Edits to a nanobody against a sea urchin lectin

The target was the BRA-3-like lectin of Diadema antillarum: MSTTTWYEAFDFCDTLPPVQIGLEYRYPSLLVFESFVEFDFFVNEIASNNSSPSDSYWLNCNDLAVEGEWICLVDREGNTTQFRNWRTGEPNNWHNGVDGQDCGRSWYETFEYDDLFCDNNGKVKPACHVRVSP

The starting nanobody, numbered sequentially along the chain rather than by an antibody scheme, was: EVQLVESGGGQVETGGSLRLSCQASGSLSSFIFMAWFRQRPGKEREFVATIKMGNGGTTYGSSVKGRFTISRDNAKSTVYLQMNSLKPEDTAVYYCYAFKYGGYSWGQGTQVTVSS

Computed backbone of the complex, before any changes:
């Protein structure tokens, strides 16, 4: 997958077909973690085997509605998580006097959270996940 | 479920202009952002423009920046895409998109054809 804007990454994941989990179908959405266990599994089992150290991934986290108030969605139904794994000093909302960096991404090598302009293209790849518990 | 109805597509010569409209069935203030995407023949859907409903902030895809302008009219529950200096490469089906936490909607799409 090539790099995208956050908007393109979100749309890409929302168009993916459902995945069967047991007797249920679950719909993919943009990558997000609900716990350190999930984050740790991604870093150590998924990213280390399938990604380069320079890869960065969009997260299903943004403060688009209210600057500084971050929301992280865990599914297509609007459920959220309070789990956060920001890099030290993030989010820093770096901007040129306009509304700041509103979208979350994984940072290179560590995959901790960093903020970036949602329309940035050329740095961040899409990644999708499927929630396995309600 | 919010309904989005696009209009304003059609044929135009290279260098011409069109304005697309997207009317929502509810208040625009209920959305986090609204956007335009397009799908050119044989290509994946791509980002064109977005407008944040809270502060009116806009962003544009690199291929349309400087030529296209997204705007809104809250009283009419409508978002617009003003397309100027059109090129044959802008020929596509244009889709309106509206996002809020807990849901999103796509319009049906409107065809824009730019002749040489």
């Amino acid at each position: 997958m090539s790099t995208t804007t956050w908007y393109e990454a979100f749309d890409f994941c929302d168009t993916l077909p459902p995945v069967q989990i047991g007797l249920e179908y679950r719909y993919p959405s943009l990558l997000v973690f609900e716990s350190f266990v999930e984050f740790d599994f991604f870093v150590n089992e998924i990213a280390s085997n399938n990604s380069s150290p320079s890869d960065s991934y969009w997260l299903n986290c943004n403060d688009l509605a209210v600057e500084g108030e971050w929301i992280c969605l865990v599914d297509r139904e609007g459920n959220t998580t309070q789990f956060r794994n920001w890099r030290t000093g993030e989010p820093n909302n770096w901007h040129n006097g306009v509304d700041g960096q509103d979208c979350g991404r994984s940072w290179y090598e560590t995959f901790e959270y960093d903020d970036l302009f949602c329309d940035n293209n050329g740095k961040v790849k899409p990644a999708c996940h499927v929630r396995v518990s309600p | 479920e919010v309904q989005l109805v696009e209009s304003g597509g059609g044929q135009v010569e290279t260098g011409g202009s069109l304005r697309l409209s997207c009317q929502a069935s509810g208040s625009l203030s209920s959305f986090i952002f609204m956007a335009w995407f397009r799908q050119r023949p044989g290509k994946e859907r791509e980002f064109v423009a977005t407008i944040k409903m809270g502060n009116g902030g806009t962003t544009y895809g690199s291929s349309v920046k400087g030529r296209f302008t997204i705007s809104r009219d809250n009283a009419k529950s409508t978002v617009y895409l003003q397309m100027n200096s059109l090129k044959p490469e802008d020929t596509a089906v244009y889709y309106c998109y509206a996002f809020k936490y807990g849901g999103y909607s796509w319009g049906q799409g409107t065809q824009v054809t730019v002749s040489s």

All structures and binding effects here were computed, not measured, and would need confirming by experiment.

Step 1. With F33→L in CDR1 and K52→Y in CDR2, the binder was predicted to be far looser than the parent sequence, the best design at that point. Binder F33 had packed against target W6, Y7 and L64, while K52 lay against L64 and formed a salt bridge with target D102. The variant had no reliable docked position. Leucine gave up a flat ring and tyrosine a positive charge, and either loss could have been responsible.

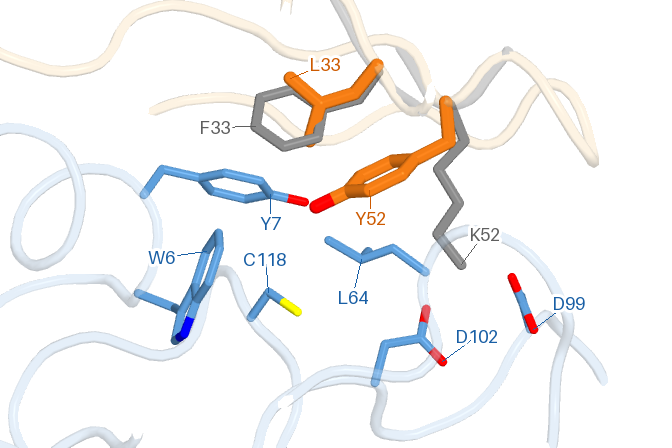
F33→L and K52→Y, laid onto the earlier design's pose near target W6, Y7, L64 and D102, with old side chains in gray, new ones in orange and target residues in blue. The close-ups each come from a single predicted structure, whose polar contacts are dashed; the discussion ignores those that don't recur across predictions.

Step 2. Against the target, the F33→M variant performed far worse in the prediction than the parent sequence. The model could not place it convincingly, even with binder K52 intact. Methionine is hydrophobic but flexible, so hydrophobicity alone was apparently not enough beside target W6, Y7 and L64. The broad, rigid face of phenylalanine probably mattered.

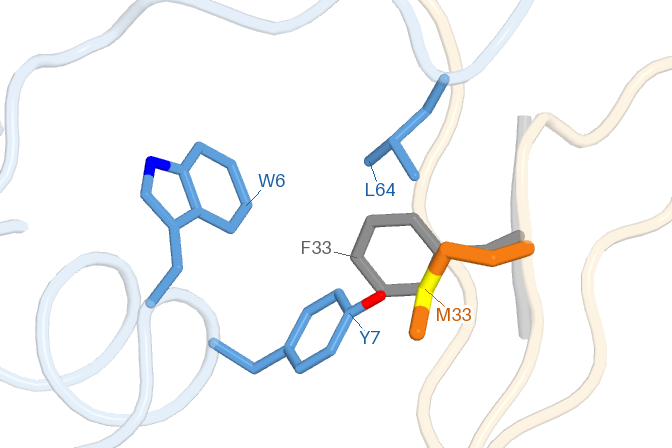
F33→M with target W6, Y7 and L64.

Step 3. The computed binding call for G57→A and T59→R, both in CDR2, was a gain. Binder G57 had made no consistent contact, whereas the alanine methyl rested on target D99. T59 had simply packed against target D119. Arginine kept that contact, added a salt bridge to it and also reached target F117. A long cationic side chain suits a carboxylate next to an aromatic ring, though the alanine may have contributed too. Both edits were carried forward.

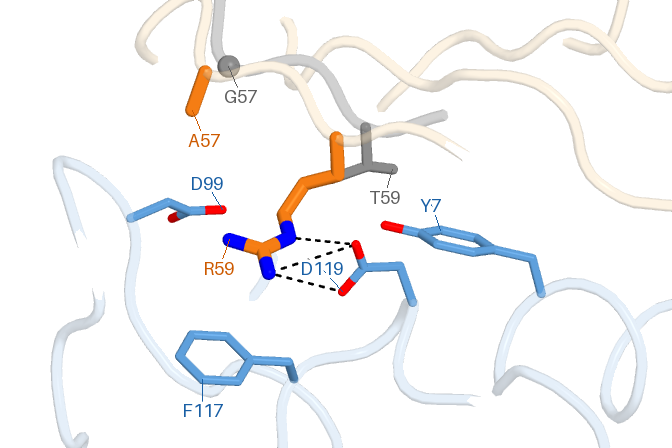
G57→A and T59→R with target D99, F117 and D119.

Step 4. Here is what K52→T and R59→N did to the binder: they sharply lowered its predicted affinity. In the parent sequence, K52 now bridged to target D99 as well as D102, and R59 paired with target D119. Both replacements were shorter and neutral, and no dependable complex emerged. Stripping CDR2 of these charges probably left the acidic loop and strand opposite without partners, although the cost could not be divided between the edits.

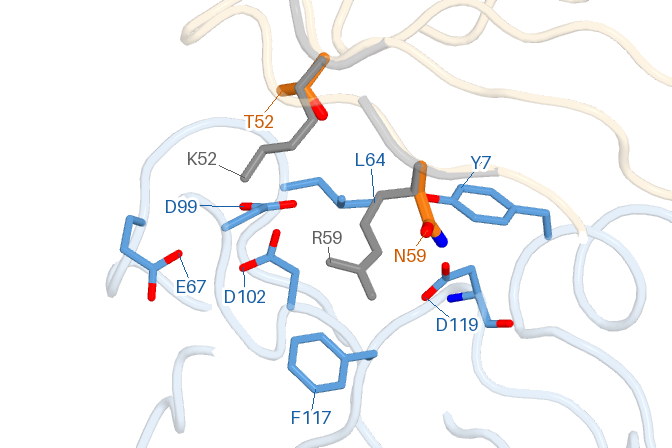
K52→T and R59→N, laid onto the earlier design's pose, with target L64, D99, D102, F117 and D119.

Step 5. Once F33→M and Y104→G were introduced, the design became a much weaker binder in the model. Y104, in CDR3, had packed on target D14 and hydrogen-bonded to its backbone, which glycine has no side chain to do. The docking was uncertain, but F33→M had done as much on its own in step 2, so this said little about position 104.

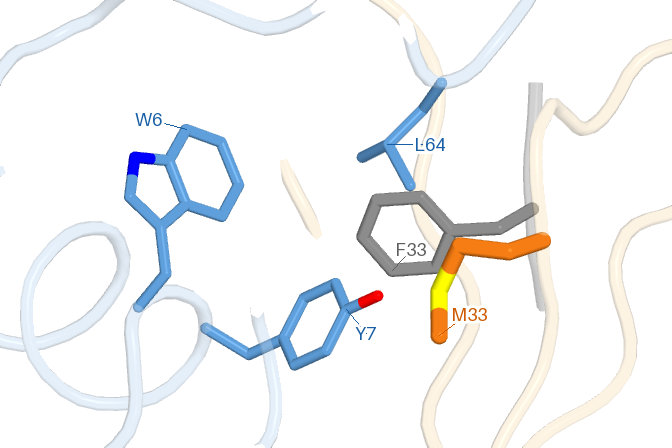
F33→M beside target W6, Y7 and L64.

Step 6. With K52→S and Y101→D, the binder was expected to be far looser than the parent sequence. Binder Y101, in CDR3, had hydrogen-bonded to target N62 and packed against N62, A65, I71 and L73. The variant found no credible binding position. Aspartate is a poor match for that largely nonpolar loop surface, and serine could not replace the salt bridges of K52, so both edits were suspect.

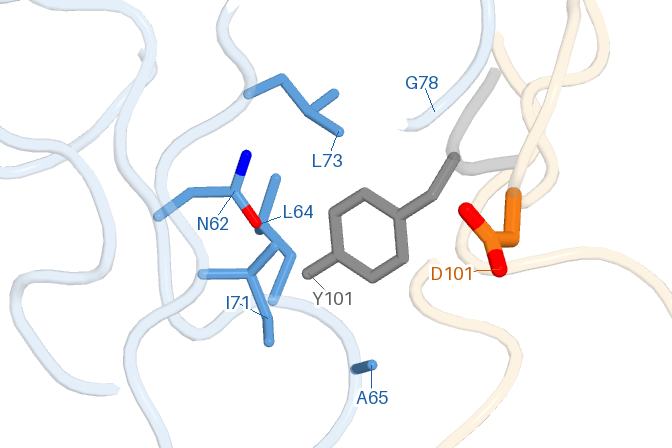
Y101→D, laid onto the earlier design's pose, with target N62, A65, I71 and L73.

Step 7. Against the target, the T50→D variant was computed to perform far worse than the parent sequence. Binder T50, in CDR2, had rested on the ring of target Y7, and with this edit alone the model no longer settled on a complex. A carboxylate there would probably have to shed its water against an aromatic ring, while also adding negative charge opposite an acidic surface.

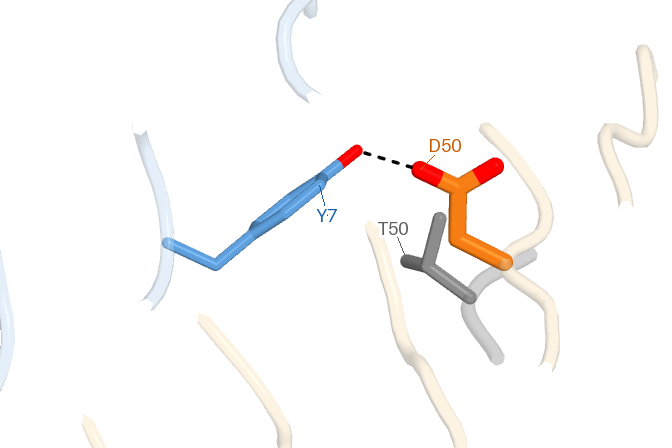
T50→D with target Y7.

Step 8. The predicted call for N55→L in CDR2 was a large loss. Binder N55 had hydrogen-bonded to target D99 in the starting design but only grazed it in the parent sequence, and the leucine variant could not be docked with any certainty. So slight a contact did not explain the result. Asparagine may have helped shape the loop, or leucine may have been unwelcome near the carboxylate.

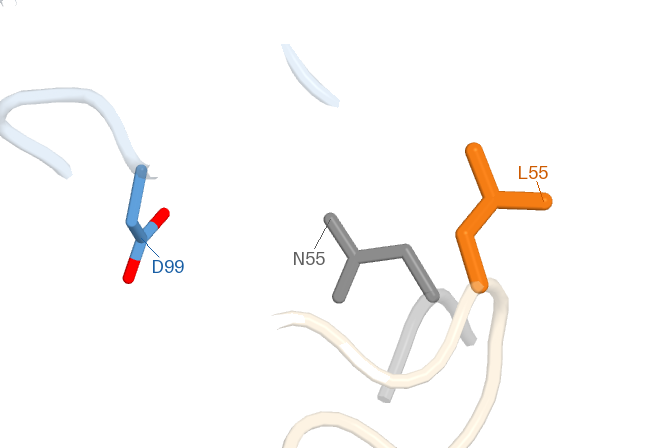
N55→L with target D99.

Step 9. Together, G102→K and Y104→H in CDR3 raised the binder's predicted affinity. Binder G102 had only brushed target L73, R76, E77 and G78, whereas lysine packed against E77 and formed a salt bridge with it. Histidine gave up the tyrosine's contacts with target D14 and lay against target F10 instead. The new charge pair and the new ring contact were both plausible sources of the gain, and both edits were kept.

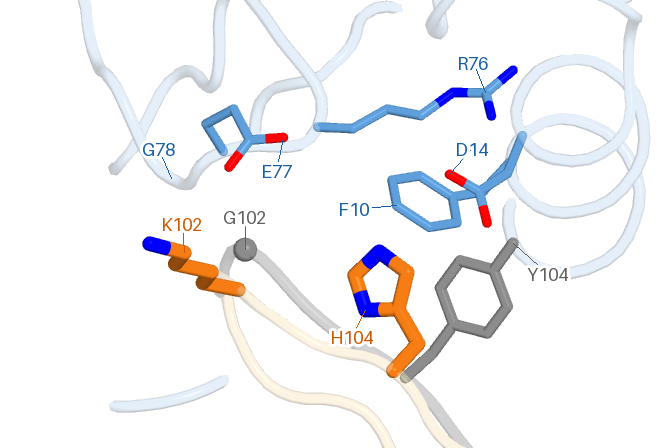
G102→K and Y104→H with target F10, D14 and E77.

Step 10. Once F33→H was introduced, the design was modelled as a much weaker binder. Histidine kept a flat ring at this position, yet no trustworthy complex was found. Its ring is smaller and more polar than that of phenylalanine, which suggested that target W6, Y7 and L64 needed a partner that was both broad and nonpolar.

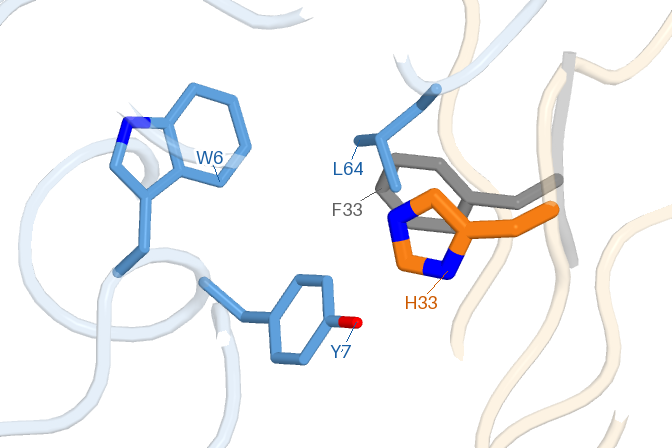
F33→H with target W6, Y7 and L64.

Step 11. With Y97→A and Y101→W in CDR3, the binder was predicted to be looser than the parent sequence. Binder Y97 had only skimmed target F10, and alanine made no lasting contact. Tryptophan packed on target A65, I71 and L73 just as the tyrosine had, and binder K52 gained some packing against target D99. These contacts did not account for the decline. The larger ring may have fitted less well, or Y97 may have been supporting CDR3.

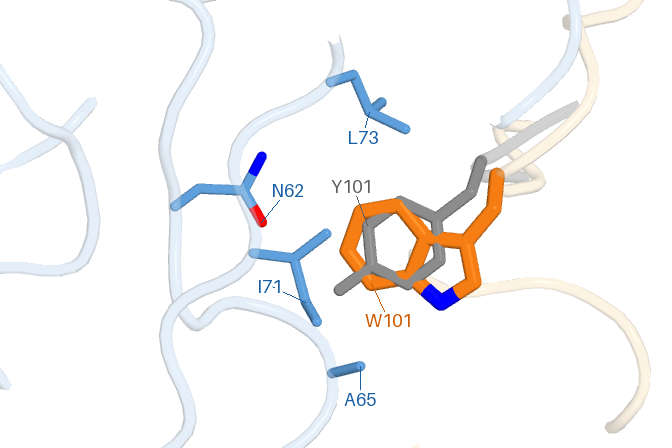
Y101→W with target N62, A65, I71 and L73.

Step 12. Against the target, the variant with K52→I and H104→M performed far worse than the parent sequence in the calculation. Isoleucine lost the lysine's packing on target L64 and its salt bridges with target D99 and D102, touching target Q101 instead. Methionine still packed on target F10, as histidine had. That made position 52 the likelier culprit. Every replacement of K52 had accompanied a large predicted loss, though always alongside another edit.

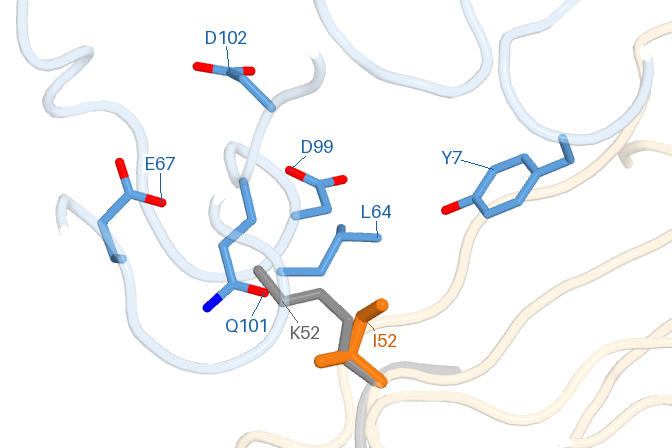
K52→I with target L64, D99, Q101 and D102.

Step 13. The computed call for I32→P in CDR1 and R59→F in CDR2 was a large loss. Binder I32 had covered target L64 and A65, but proline reached only A65. Phenylalanine stayed against target D119 without the salt bridge or the contact with target F117, and the binder's framework F47 also lost touch with D119. Bulk seemed no substitute for charge at position 59, although proline could also have distorted CDR1.

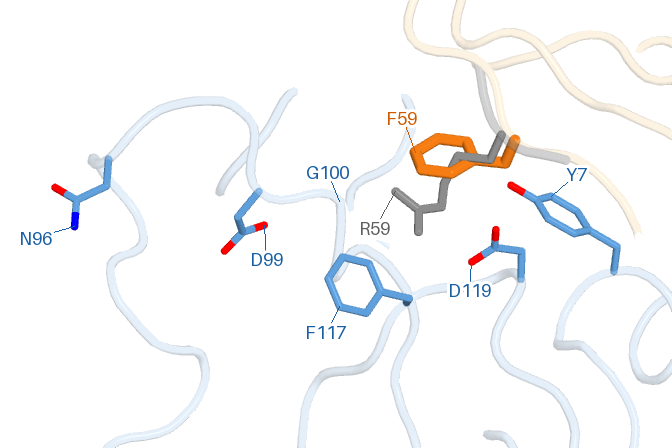
R59→F with target D99, F117 and D119.

Step 14. The effect of I32→T and K102→Q was to raise the predicted affinity. Threonine, branched like isoleucine but smaller and more polar, kept the packing on target L64 and A65. Glutamine gave up the salt bridge with target E77 and only brushed that loop, while binder Y101 regained packing on target N62. The contacts offered no clear reason for the gain, but the E77 salt bridge was evidently dispensable. Both edits passed into the parent sequence.

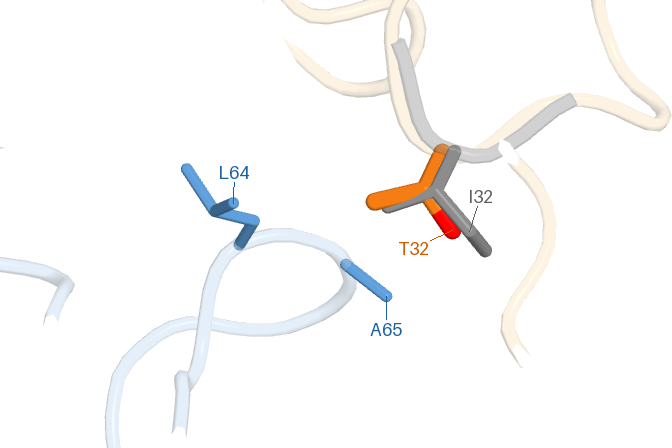
I32→T with target L64 and A65.

Step 15. Once H104→R was introduced, the design became a tighter binder in the model. By then binder H104 was packing on target F10 and D14 and hydrogen-bonding to D14. Arginine kept the F10 contact, formed a salt bridge with D14 and hydrogen-bonded to the backbone of target R76. Binder Y101 also gained a backbone-to-backbone hydrogen bond with target G78, and framework F37 packed on target D11. Arginine's reach and charge probably let it tie the target's helix and neighboring loop to CDR3 at once. This edit, made alone, was carried forward.

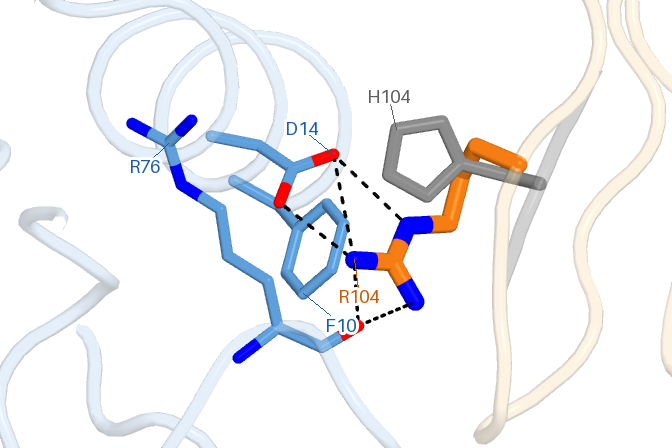
H104→R with target F10, D14 and R76.

Step 16. With R59→K, predicted binding was about on par with the parent sequence. Lysine still packed on target D119, but it left target F117 and moved its salt bridge to target D99. A like-charge approach between binder E46 and target E8 also disappeared. Either long cation seemed able to find an aspartate here, and with no clear advantage to lysine, R59 stayed.

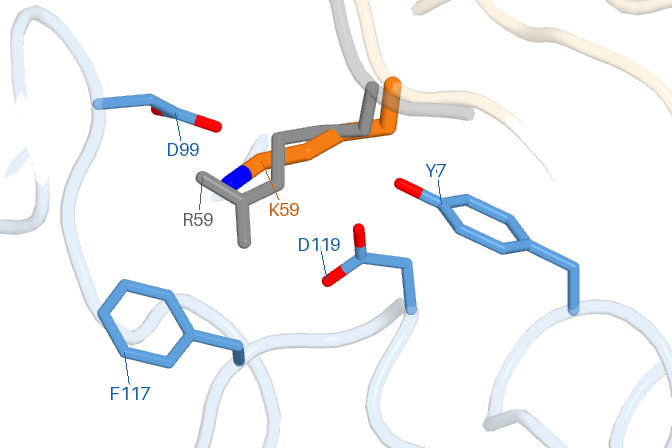
R59→K with target D99, F117 and D119.

Step 17. Against the target, the variant with Y97→F and R104→P was predicted to perform worse than the parent sequence. Phenylalanine packed on target F10, which binder Y97 had hardly reached. Proline also touched F10 but could make neither the salt bridge with target D14 nor the hydrogen bond to the target R76 backbone, and binder F37 lost contact with target E8. The missing polar contacts were the likelier cause, consistent with step 15, though proline may also have constrained the loop.

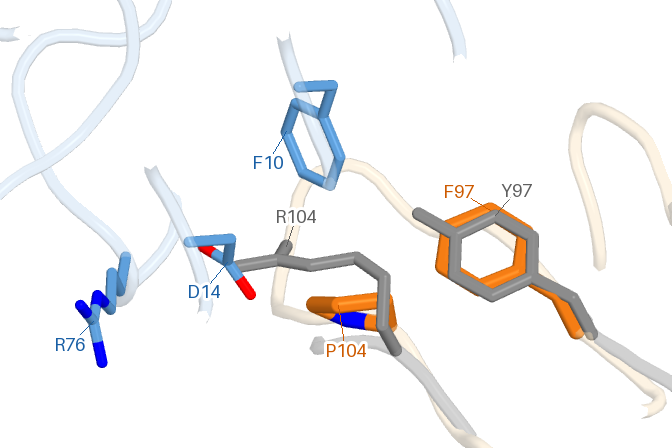
Y97→F and R104→P with target F10, D14 and R76.

Step 18. The modelled call for T32→V and F33→V in CDR1 was a loss. V32 packed on target L64 and A65 as threonine had, while V33 kept target Y7 and L64 but no longer reached W6. Elsewhere, binder K52 gained a salt bridge with target E67, binder Y97 and F99 picked up target Y7 and L64 respectively, and binder E46 moved away from target E8. Framework F37 and F47, however, lost their respective packing on target D11 and Y7. The smaller residue at 33 probably let the interface shift, although it was not tested alone.

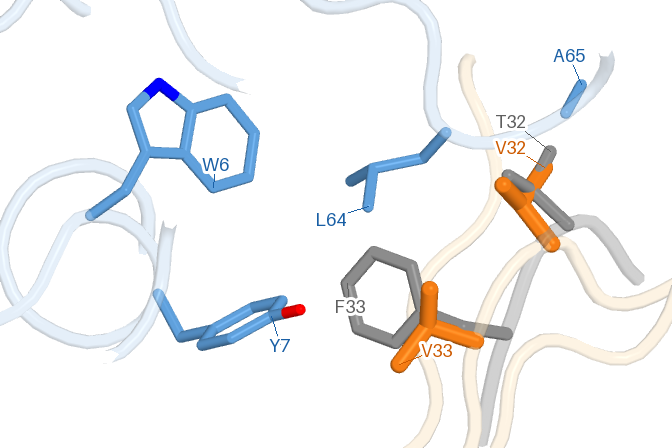
T32→V and F33→V with target W6, Y7, L64 and A65.

The best design overall was the one from step 15, which differed from the start by I32→T, G57→A, T59→R, G102→Q and Y104→R. It was predicted to bind far better than the starting nanobody, with a confidently modelled interface.

Its sequence was: EVQLVESGGGQVETGGSLRLSCQASGSLSSFTFMAWFRQRPGKEREFVATIKMGNGATRYGSSVKGRFTISRDNAKSTVYLQMNSLKPEDTAVYYCYAFKYQGRSWGQGTQVTVSS

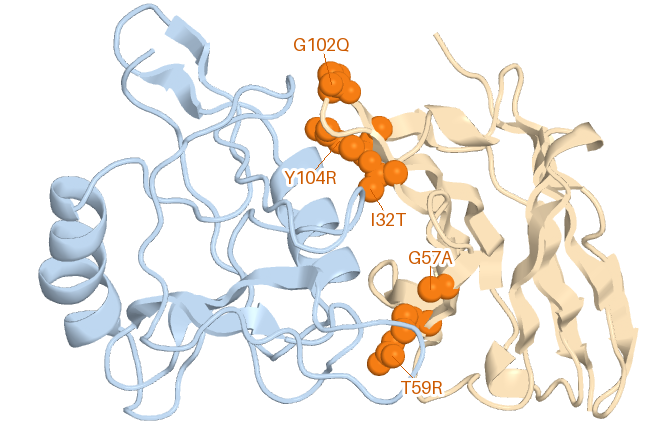
The whole final complex, with the target in pale blue, the binder in pale orange and the side chains that differ from the start as orange spheres.

The predictions favored a binder that covered this target's exposed nonpolar residues with aromatic rings and met the surrounding acids with long positive side chains. Binder F33 lay against target W6, Y7 and L64, and no variant with leucine, methionine, histidine or valine there matched its parent. Binder F99 covered target W6 and F10, Y101 sat on the target's N62, A65, I71 and L73, and T32 sufficed against L64 and A65. Framework F37, F47 and W106 packed along the target helix, with R45 bridging to target D11, though these positions were never edited.

For charge, the predictions favored binder K52 facing target D99 and D102, arginine or lysine at 59 near target D119 and D99, and R104 facing target D14, the last supported by an isolated edit. A cation at binder 102 was not needed. They argued against aspartate at binder 50 and leucine at 55. With less certainty, because the edits came in pairs, they also disfavored neutral residues at 52 and 59, proline at 32 or 104, and aspartate or tryptophan at 101.